Designing a minibinder against a Deinococcus response regulatory domain

The site on this target, a response regulatory domain-containing protein from Deinococcus, mixes greasy and charged chemistry. Nonpolar side chains on its helices lie beside arginines, while the neighbouring loops carry aspartates, prolines and a lysine. A binder, here a helical minibinder of 75 residues, has to make up for the water it displaces from both kinds of surface. All structures and outcomes here are computed, with each verdict coming from a prediction and none from an experiment.

Target sequence: MNIPNPKVLVIEDDGTVRRMLVRFLRLNRYLVKDATDFEEAMQAIEEDQCFDVILLDVNFPGGGGLELLPHLKQKCSDATVIVVSATEDLNVVSQLMEDGAADFVAKPFDVTQLLEHIERHLHAHS

Starting binder sequence: MSISERVKGLSKEERKKEYREFIPIQLSFATEFIKRIIELIKNPGPGASEEIRELIEDVQIIIKAVLPSIKEILQ

In the starting model, the binder's second helix lays Ile25, Phe29 and Phe33 across the nonpolar surface. Its third helix brings Glu54 and Asp58 to the target's arginines, and its N-terminal end meets the loop around target Asp14. Each variant is made from and compared with the baseline, the best design so far. Replacements are always in the binder.

Met1Arg, Ile3Phe and Glu21Ser together leave predicted binding essentially unchanged. Binder Arg1 keeps a backbone hydrogen bond to target Gly15 but gives up the contacts with Asp13 and Pro61, and Ser21 loses the salt bridge to target Lys107. Meanwhile, binder Phe3 and Arg6 settle against target Asp14. Gains and losses may cancel, and the starting design remains the baseline.

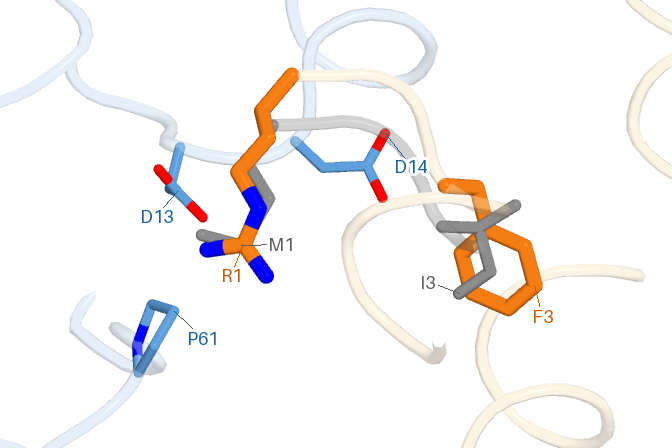
Met1Arg and Ile3Phe near target Asp13, Asp14 and Pro61, with old side chains in gray, new ones in orange and target residues in blue. Throughout, dashed lines are the polar contacts of just the one model drawn; the text goes by what most predictions agree on, which may be fewer bonds.

With Arg6Leu, Phe29Val and Arg36Met, predicted binding is reduced. Binder Phe29 lies against target Met20, Leu21, Phe24 and Val111, whereas the smaller valine meets Thr16, Val17 and Met20 in a shifted pose. Leucine at position 6 cannot keep the salt bridge to target Asp14. Either loss could outweigh the wider reach of binder Met36, which touches target Arg23 and Phe24 as well as Leu27.

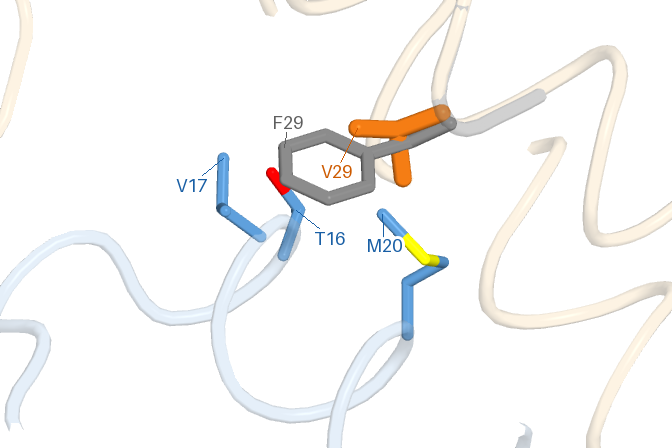
Phe29Val with target Thr16, Val17 and Met20, the old binder superimposed on the new pose.

Pairing Glu32Gly with Leu55Phe greatly reduces predicted binding. Binder Glu32 rests against target Phe24 and Thr112, and glycine gives up nearly all of that contact. Glycine also tends to loosen a helix. The new Phe55 reaches target Leu27 in addition to Arg23, but the pairing does not reveal whether its bulk helps or harms.

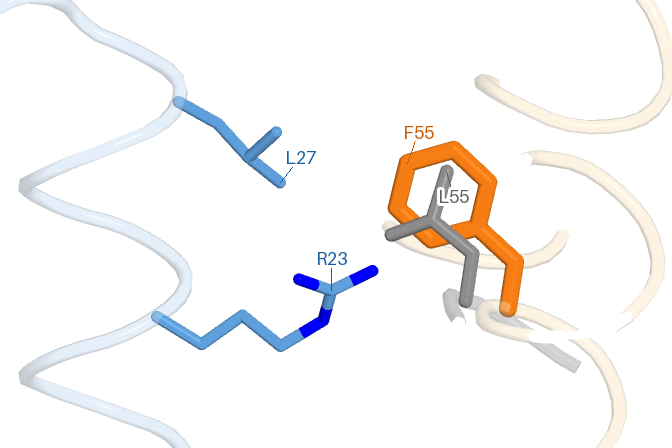
Leu55Phe beside target Arg23 and Leu27.

Phe22His with Ala65Leu improves predicted binding, and both enter the baseline. On the binder's third helix, Leu65 sits against target Thr16, which alanine only grazes. His22 gives up the phenylalanine's contact with target Val17, but binder Phe29 picks that residue up. The longer leucine plausibly fills spare room, although neither replacement is tested alone.

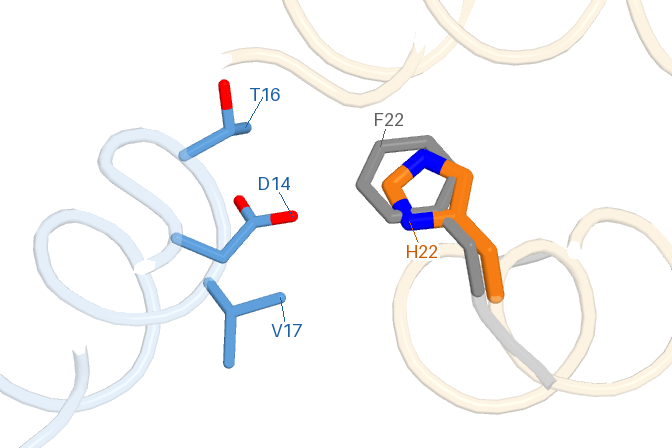
Phe22His near target Asp14, Thr16 and Val17.

Arg6Leu on its own reduces predicted binding. The arginine, on the binder's first helix, lies against target Asp14 and forms a salt bridge with it, while leucine finds no lasting contact. A long, positively charged side chain therefore appears to suit this acidic loop.

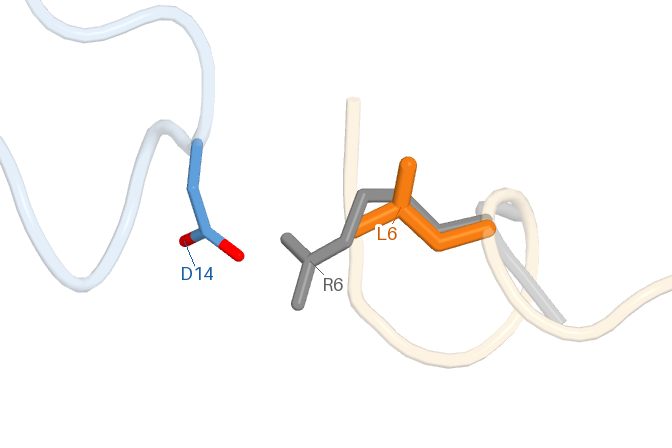
Arg6Leu and target Asp14.

The single replacement Glu51Leu improves predicted binding and is carried forward. Glutamate at this third-helix position hardly reaches target Leu27, whereas leucine nestles against it. Binder Arg36 also gains a hydrogen bond to the backbone of the same target residue. The likely benefit is that a nonpolar side chain covers Leu27 without the cost of stripping water from a charge.

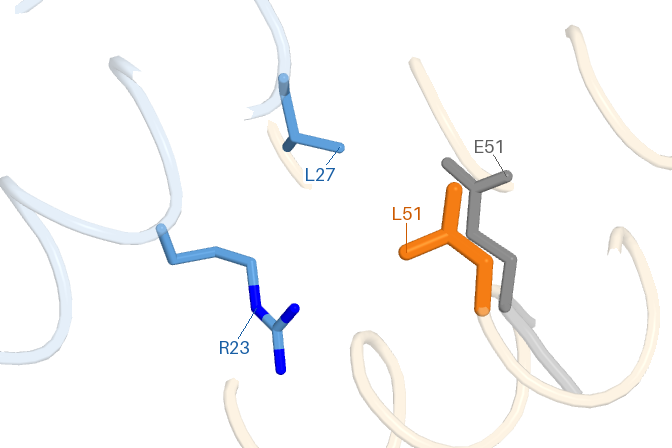
Glu51Leu beside target Arg23 and Leu27.

When Arg20Glu and Phe29Asn are combined, predicted binding is sharply reduced. Binder Asn29 makes hydrogen bonds to the backbone of target Phe109 and Val111, but loses the ring's contacts with Leu21 and Phe24. The binder shifts, and its Arg6 parts from target Asp14. Position 20 has little contact before or after, so the missing ring is the likelier cause.

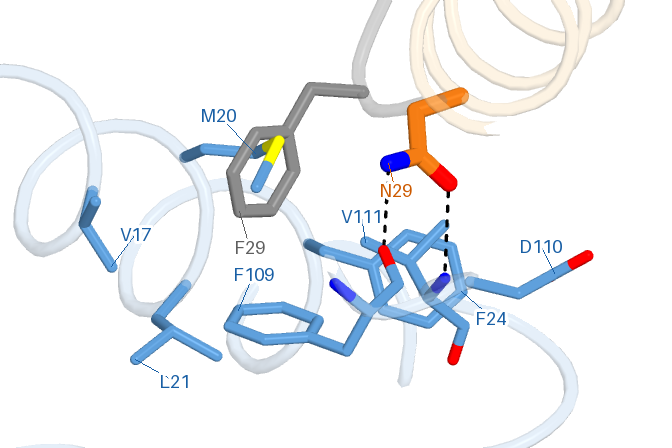
Phe29Asn among target Val17, Met20, Leu21, Phe24, Phe109, Asp110 and Val111.

A variant carrying Glu21Ser, His22Asn and Gln26Leu shows reduced predicted binding. Serine drops the salt bridge to target Lys107, while binder Asn22 and Leu26 only brush the target. Elsewhere, binder Met1 loses its backbone hydrogen bond to target Asp13, and Arg6 its salt bridge to target Asp14. A looser hold on these loops may explain the result.

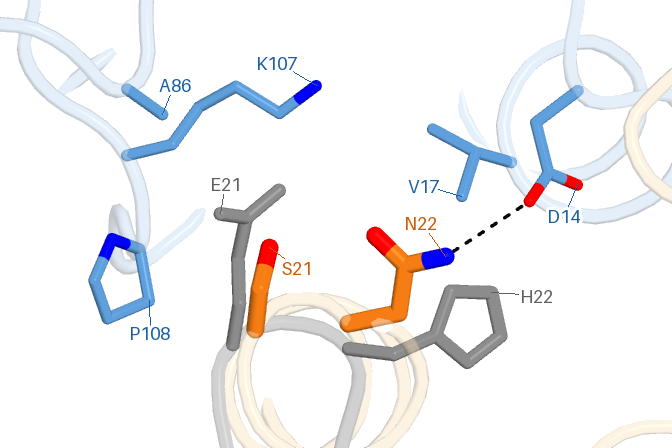
Glu21Ser and His22Asn with target Asp14, Val17, Ala86, Lys107 and Pro108.

Phe33Val plus Glu57Asp reduces predicted binding by a wide margin. Binder Phe33 spans target Met20, Arg23, Phe24 and Leu27, and valine holds on to none of them. Binder Glu57 has only a glancing contact with target Arg19 to lose, which points to the uncovered target helix as the main cost.

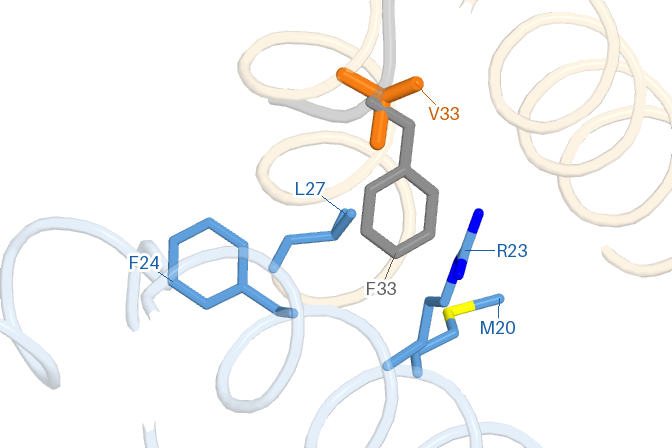
Phe33Val facing target Met20, Arg23, Phe24 and Leu27.

With Ser28Leu and Phe33Met, predicted binding is greatly reduced. The binder cannot be placed reliably, so its new contacts are unknown. In the baseline, its small Ser28 fits against target Asp110 and hydrogen bonds to the backbone of Val111. A leucine side chain cannot make that bond, and methionine lacks the flat face of Phe33, so either could contribute.

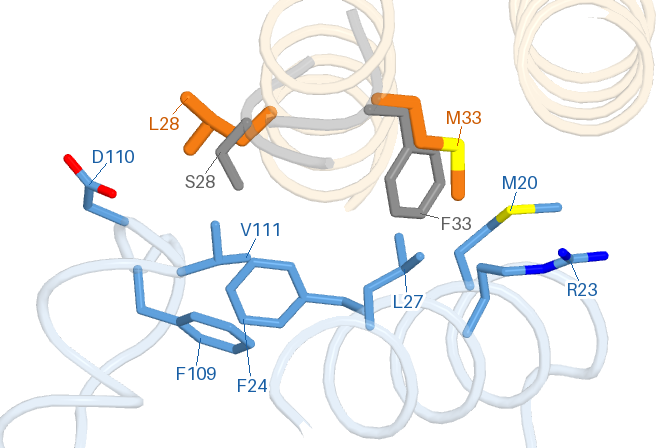
Phe33Met and Ser28Leu with target Met20, Arg23, Phe24, Leu27, Phe109, Asp110 and Val111.

Glu21Lys and Asp58Pro together strongly reduce predicted binding. Binder Asp58 pairs with target Arg19 and Arg23. Proline still touches target Met20 and Arg23, but it has no charge and may distort the third helix. The salt bridges from binder Glu54 to target Arg23 and from position 21 to target Lys107 also go. A new one from binder Glu57 to Arg23 apparently cannot compensate.

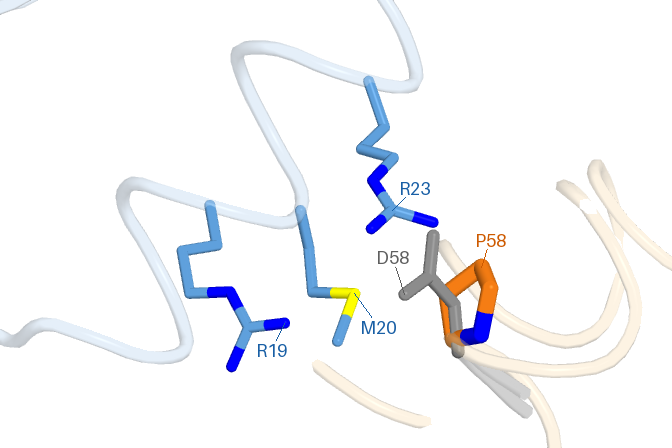
Asp58Pro beside target Arg19, Met20 and Arg23.

After Val59Ile, predicted binding is about the same, and the baseline keeps valine. Neither side chain has a persistent contact with the target, so this conservative change in the third helix probably leaves the interface alone.

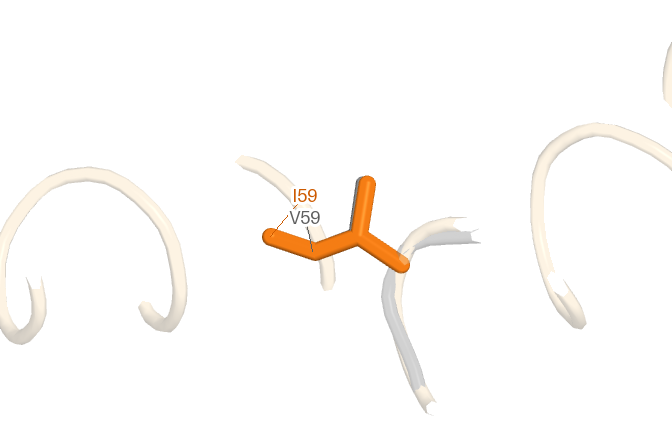
Val59Ile, with no target residue near enough to draw.

Combining Arg6Tyr with Asp58Lys leaves predicted binding much reduced. No dependable model of the complex emerges, so any explanation rests on the old contacts. Tyrosine removes the charge that pairs with target Asp14, and lysine would put a positive charge beside target Arg19 and Arg23, where repulsion is expected.

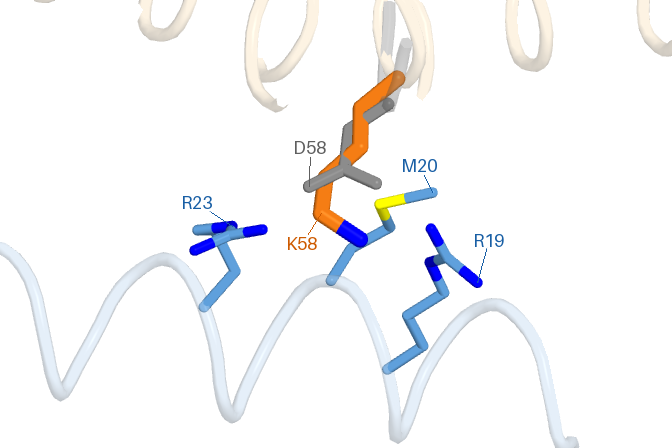
Asp58Lys with target Arg19, Met20 and Arg23, the variant superimposed on the baseline pose.

For Ile25Trp, Phe33Val and Ile61Glu, predicted binding is severely reduced. The binder's placement is again uncertain. Tryptophan may be too large for the spot that Ile25 occupies against target Lys107, Pro108 and Phe109. Valine removes the ring at position 33, and glutamate would bring a charge to target Met20. Their separate effects cannot be told apart.

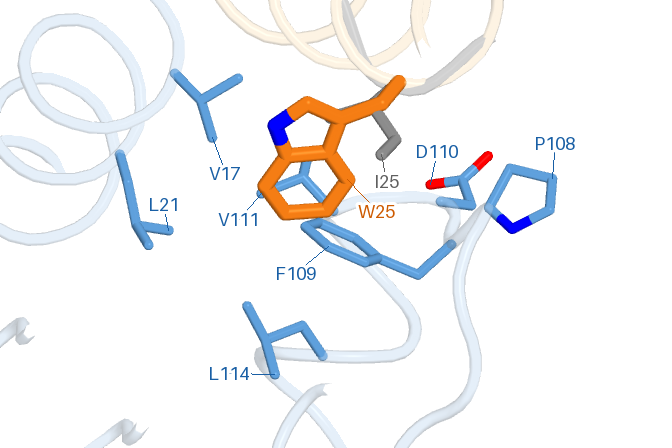
Ile25Trp, overlaid on the baseline pose, among target residues including Val17, Leu21, Pro108, Phe109 and Val111.

Glu21Ser, Gln26Leu and Pro68Glu together improve predicted binding, and all three join the baseline. The salt bridge to target Lys107 is lost, yet binder Met1 gains a backbone hydrogen bond to target Gly15, and binder Arg6 and His22 close against target Asp14. The new side chains scarcely meet the target, so their own contacts do not explain the gain. The earlier variant with Glu21Ser and Gln26Leu had reduced predicted binding, which suggests that keeping His22, removing a proline from the third helix, or both make the difference.

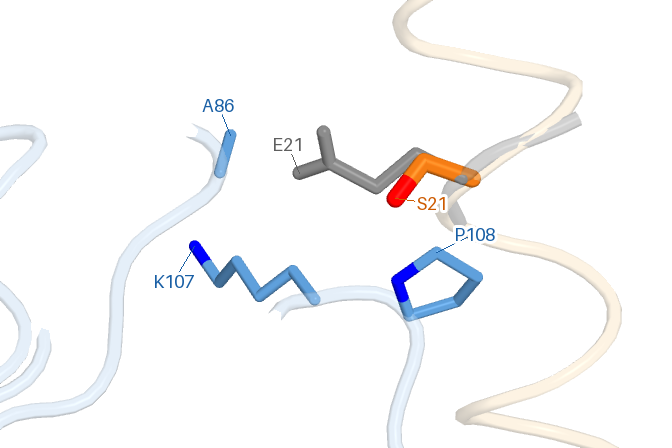
Glu21Ser near target Ala86, Lys107 and Pro108.

Phe33Val with Glu54Asn greatly reduces predicted binding. Valine again fails to reach the target, and neutral asparagine gives up the salt bridge to target Arg23. Binder Leu51 also comes away from target Leu27. Every variant that replaces Phe33 suffers a large drop, which argues for the ring even though it is never changed alone.

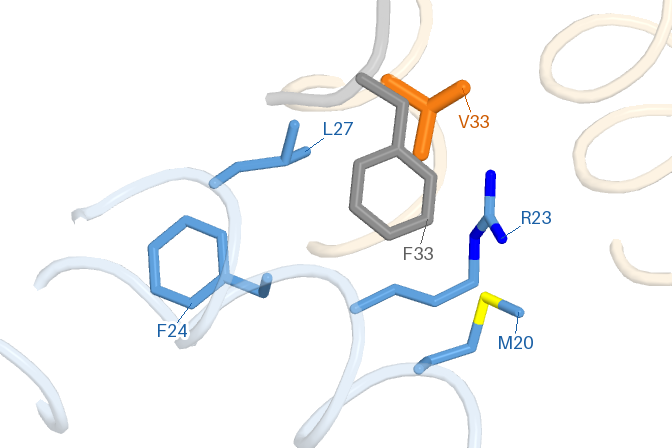
Phe33Val and target Met20, Arg23, Phe24 and Leu27.

With Phe29Ile alone, predicted binding is steeply reduced. Isoleucine retains target Met20 and Val111 but not Leu21 or Phe24, and binder Met1 loses its contacts with target Asp13 and Pro61. Valine and asparagine also miss Leu21 and Phe24, so the position seems to need the reach and shape of the ring, beyond simply being nonpolar.

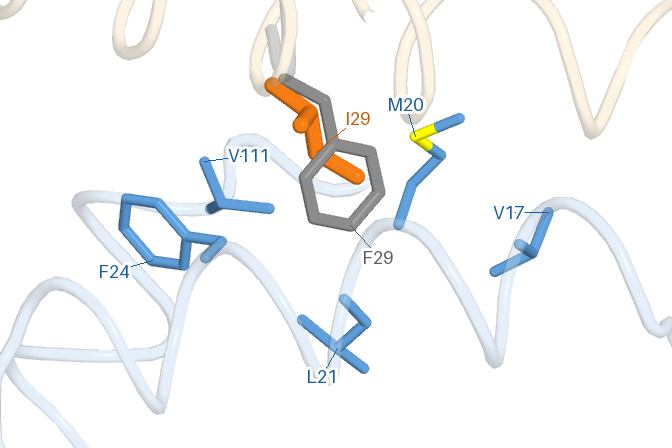
Phe29Ile among target Val17, Met20, Leu21, Phe24 and Val111.

Met1Phe and Leu55His in combination reduce predicted binding. Binder Phe1 keeps the contacts that methionine makes. His55, however, trades target Arg23 for Leu27, while binder Leu51 loses its contact with Leu27 and Arg36 its hydrogen bond there. Disturbance of that corner by the more polar histidine is the likelier explanation.

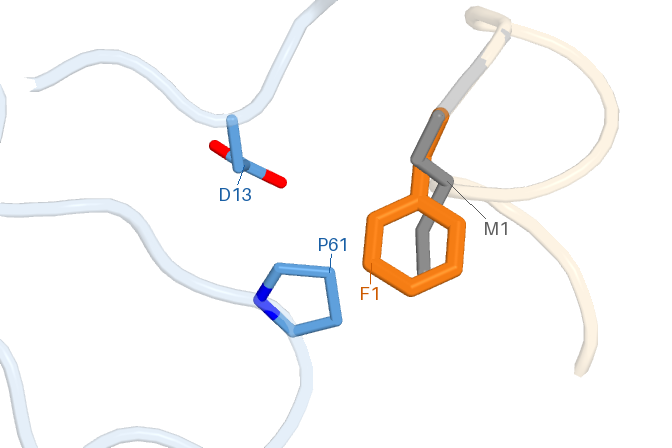
Met1Phe beside target Asp13 and Pro61.

The best design overall carries Glu21Ser, Phe22His, Gln26Leu, Glu51Leu, Ala65Leu and Pro68Glu. Its predicted binding is greatly improved over the start, and its interface is modelled with confidence.

Final binder sequence: MSISERVKGLSKEERKKEYRSHIPILLSFATEFIKRIIELIKNPGPGASELIRELIEDVQIIIKLVLESIKEILQ

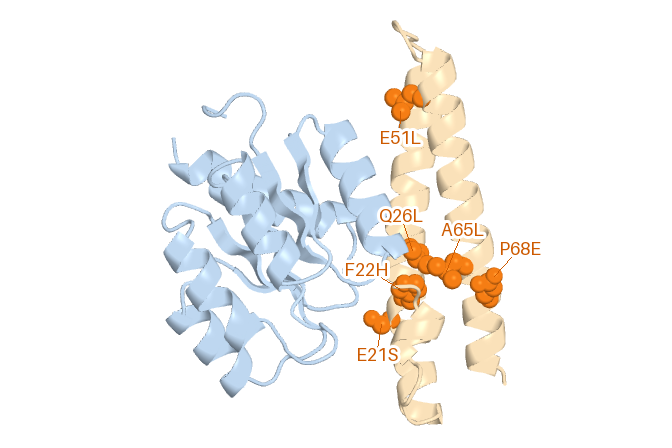
The whole final complex, with the target in pale blue, the binder in pale orange and side chains that differ from the start as orange spheres.

The predictions favor a binder with an aromatic centre: Phe29 against target Met20, Leu21, Phe24 and Val111, and Phe33 against target Met20, Arg23, Phe24 and Leu27. Aliphatic side chains surround it, with Ile25 on target Val17, Pro108 and Phe109, Ile61 and Ile62 on target Met20, and Leu55 along target Arg23. Leu51 and Leu65 extend this cover to target Leu27 and Thr16 respectively, though only the gain from Leu51 is isolated.

Around that centre, the predictions favor complementary polar groups. These are acidic residues at binder positions 54 and 58 for the target's arginines, Arg6 and His22 for target Asp14, and a small hydrogen-bonding side chain at 28 for the backbone of target Val111. The salt bridge to target Lys107 appears dispensable. The changes to avoid are shrinking either central ring and removing or reversing the charges at 6, 54 and 58. On the weaker evidence of combined replacements, the predictions also disfavor extra bulk at 25 or 28 and new glycines or prolines in the contacting helices.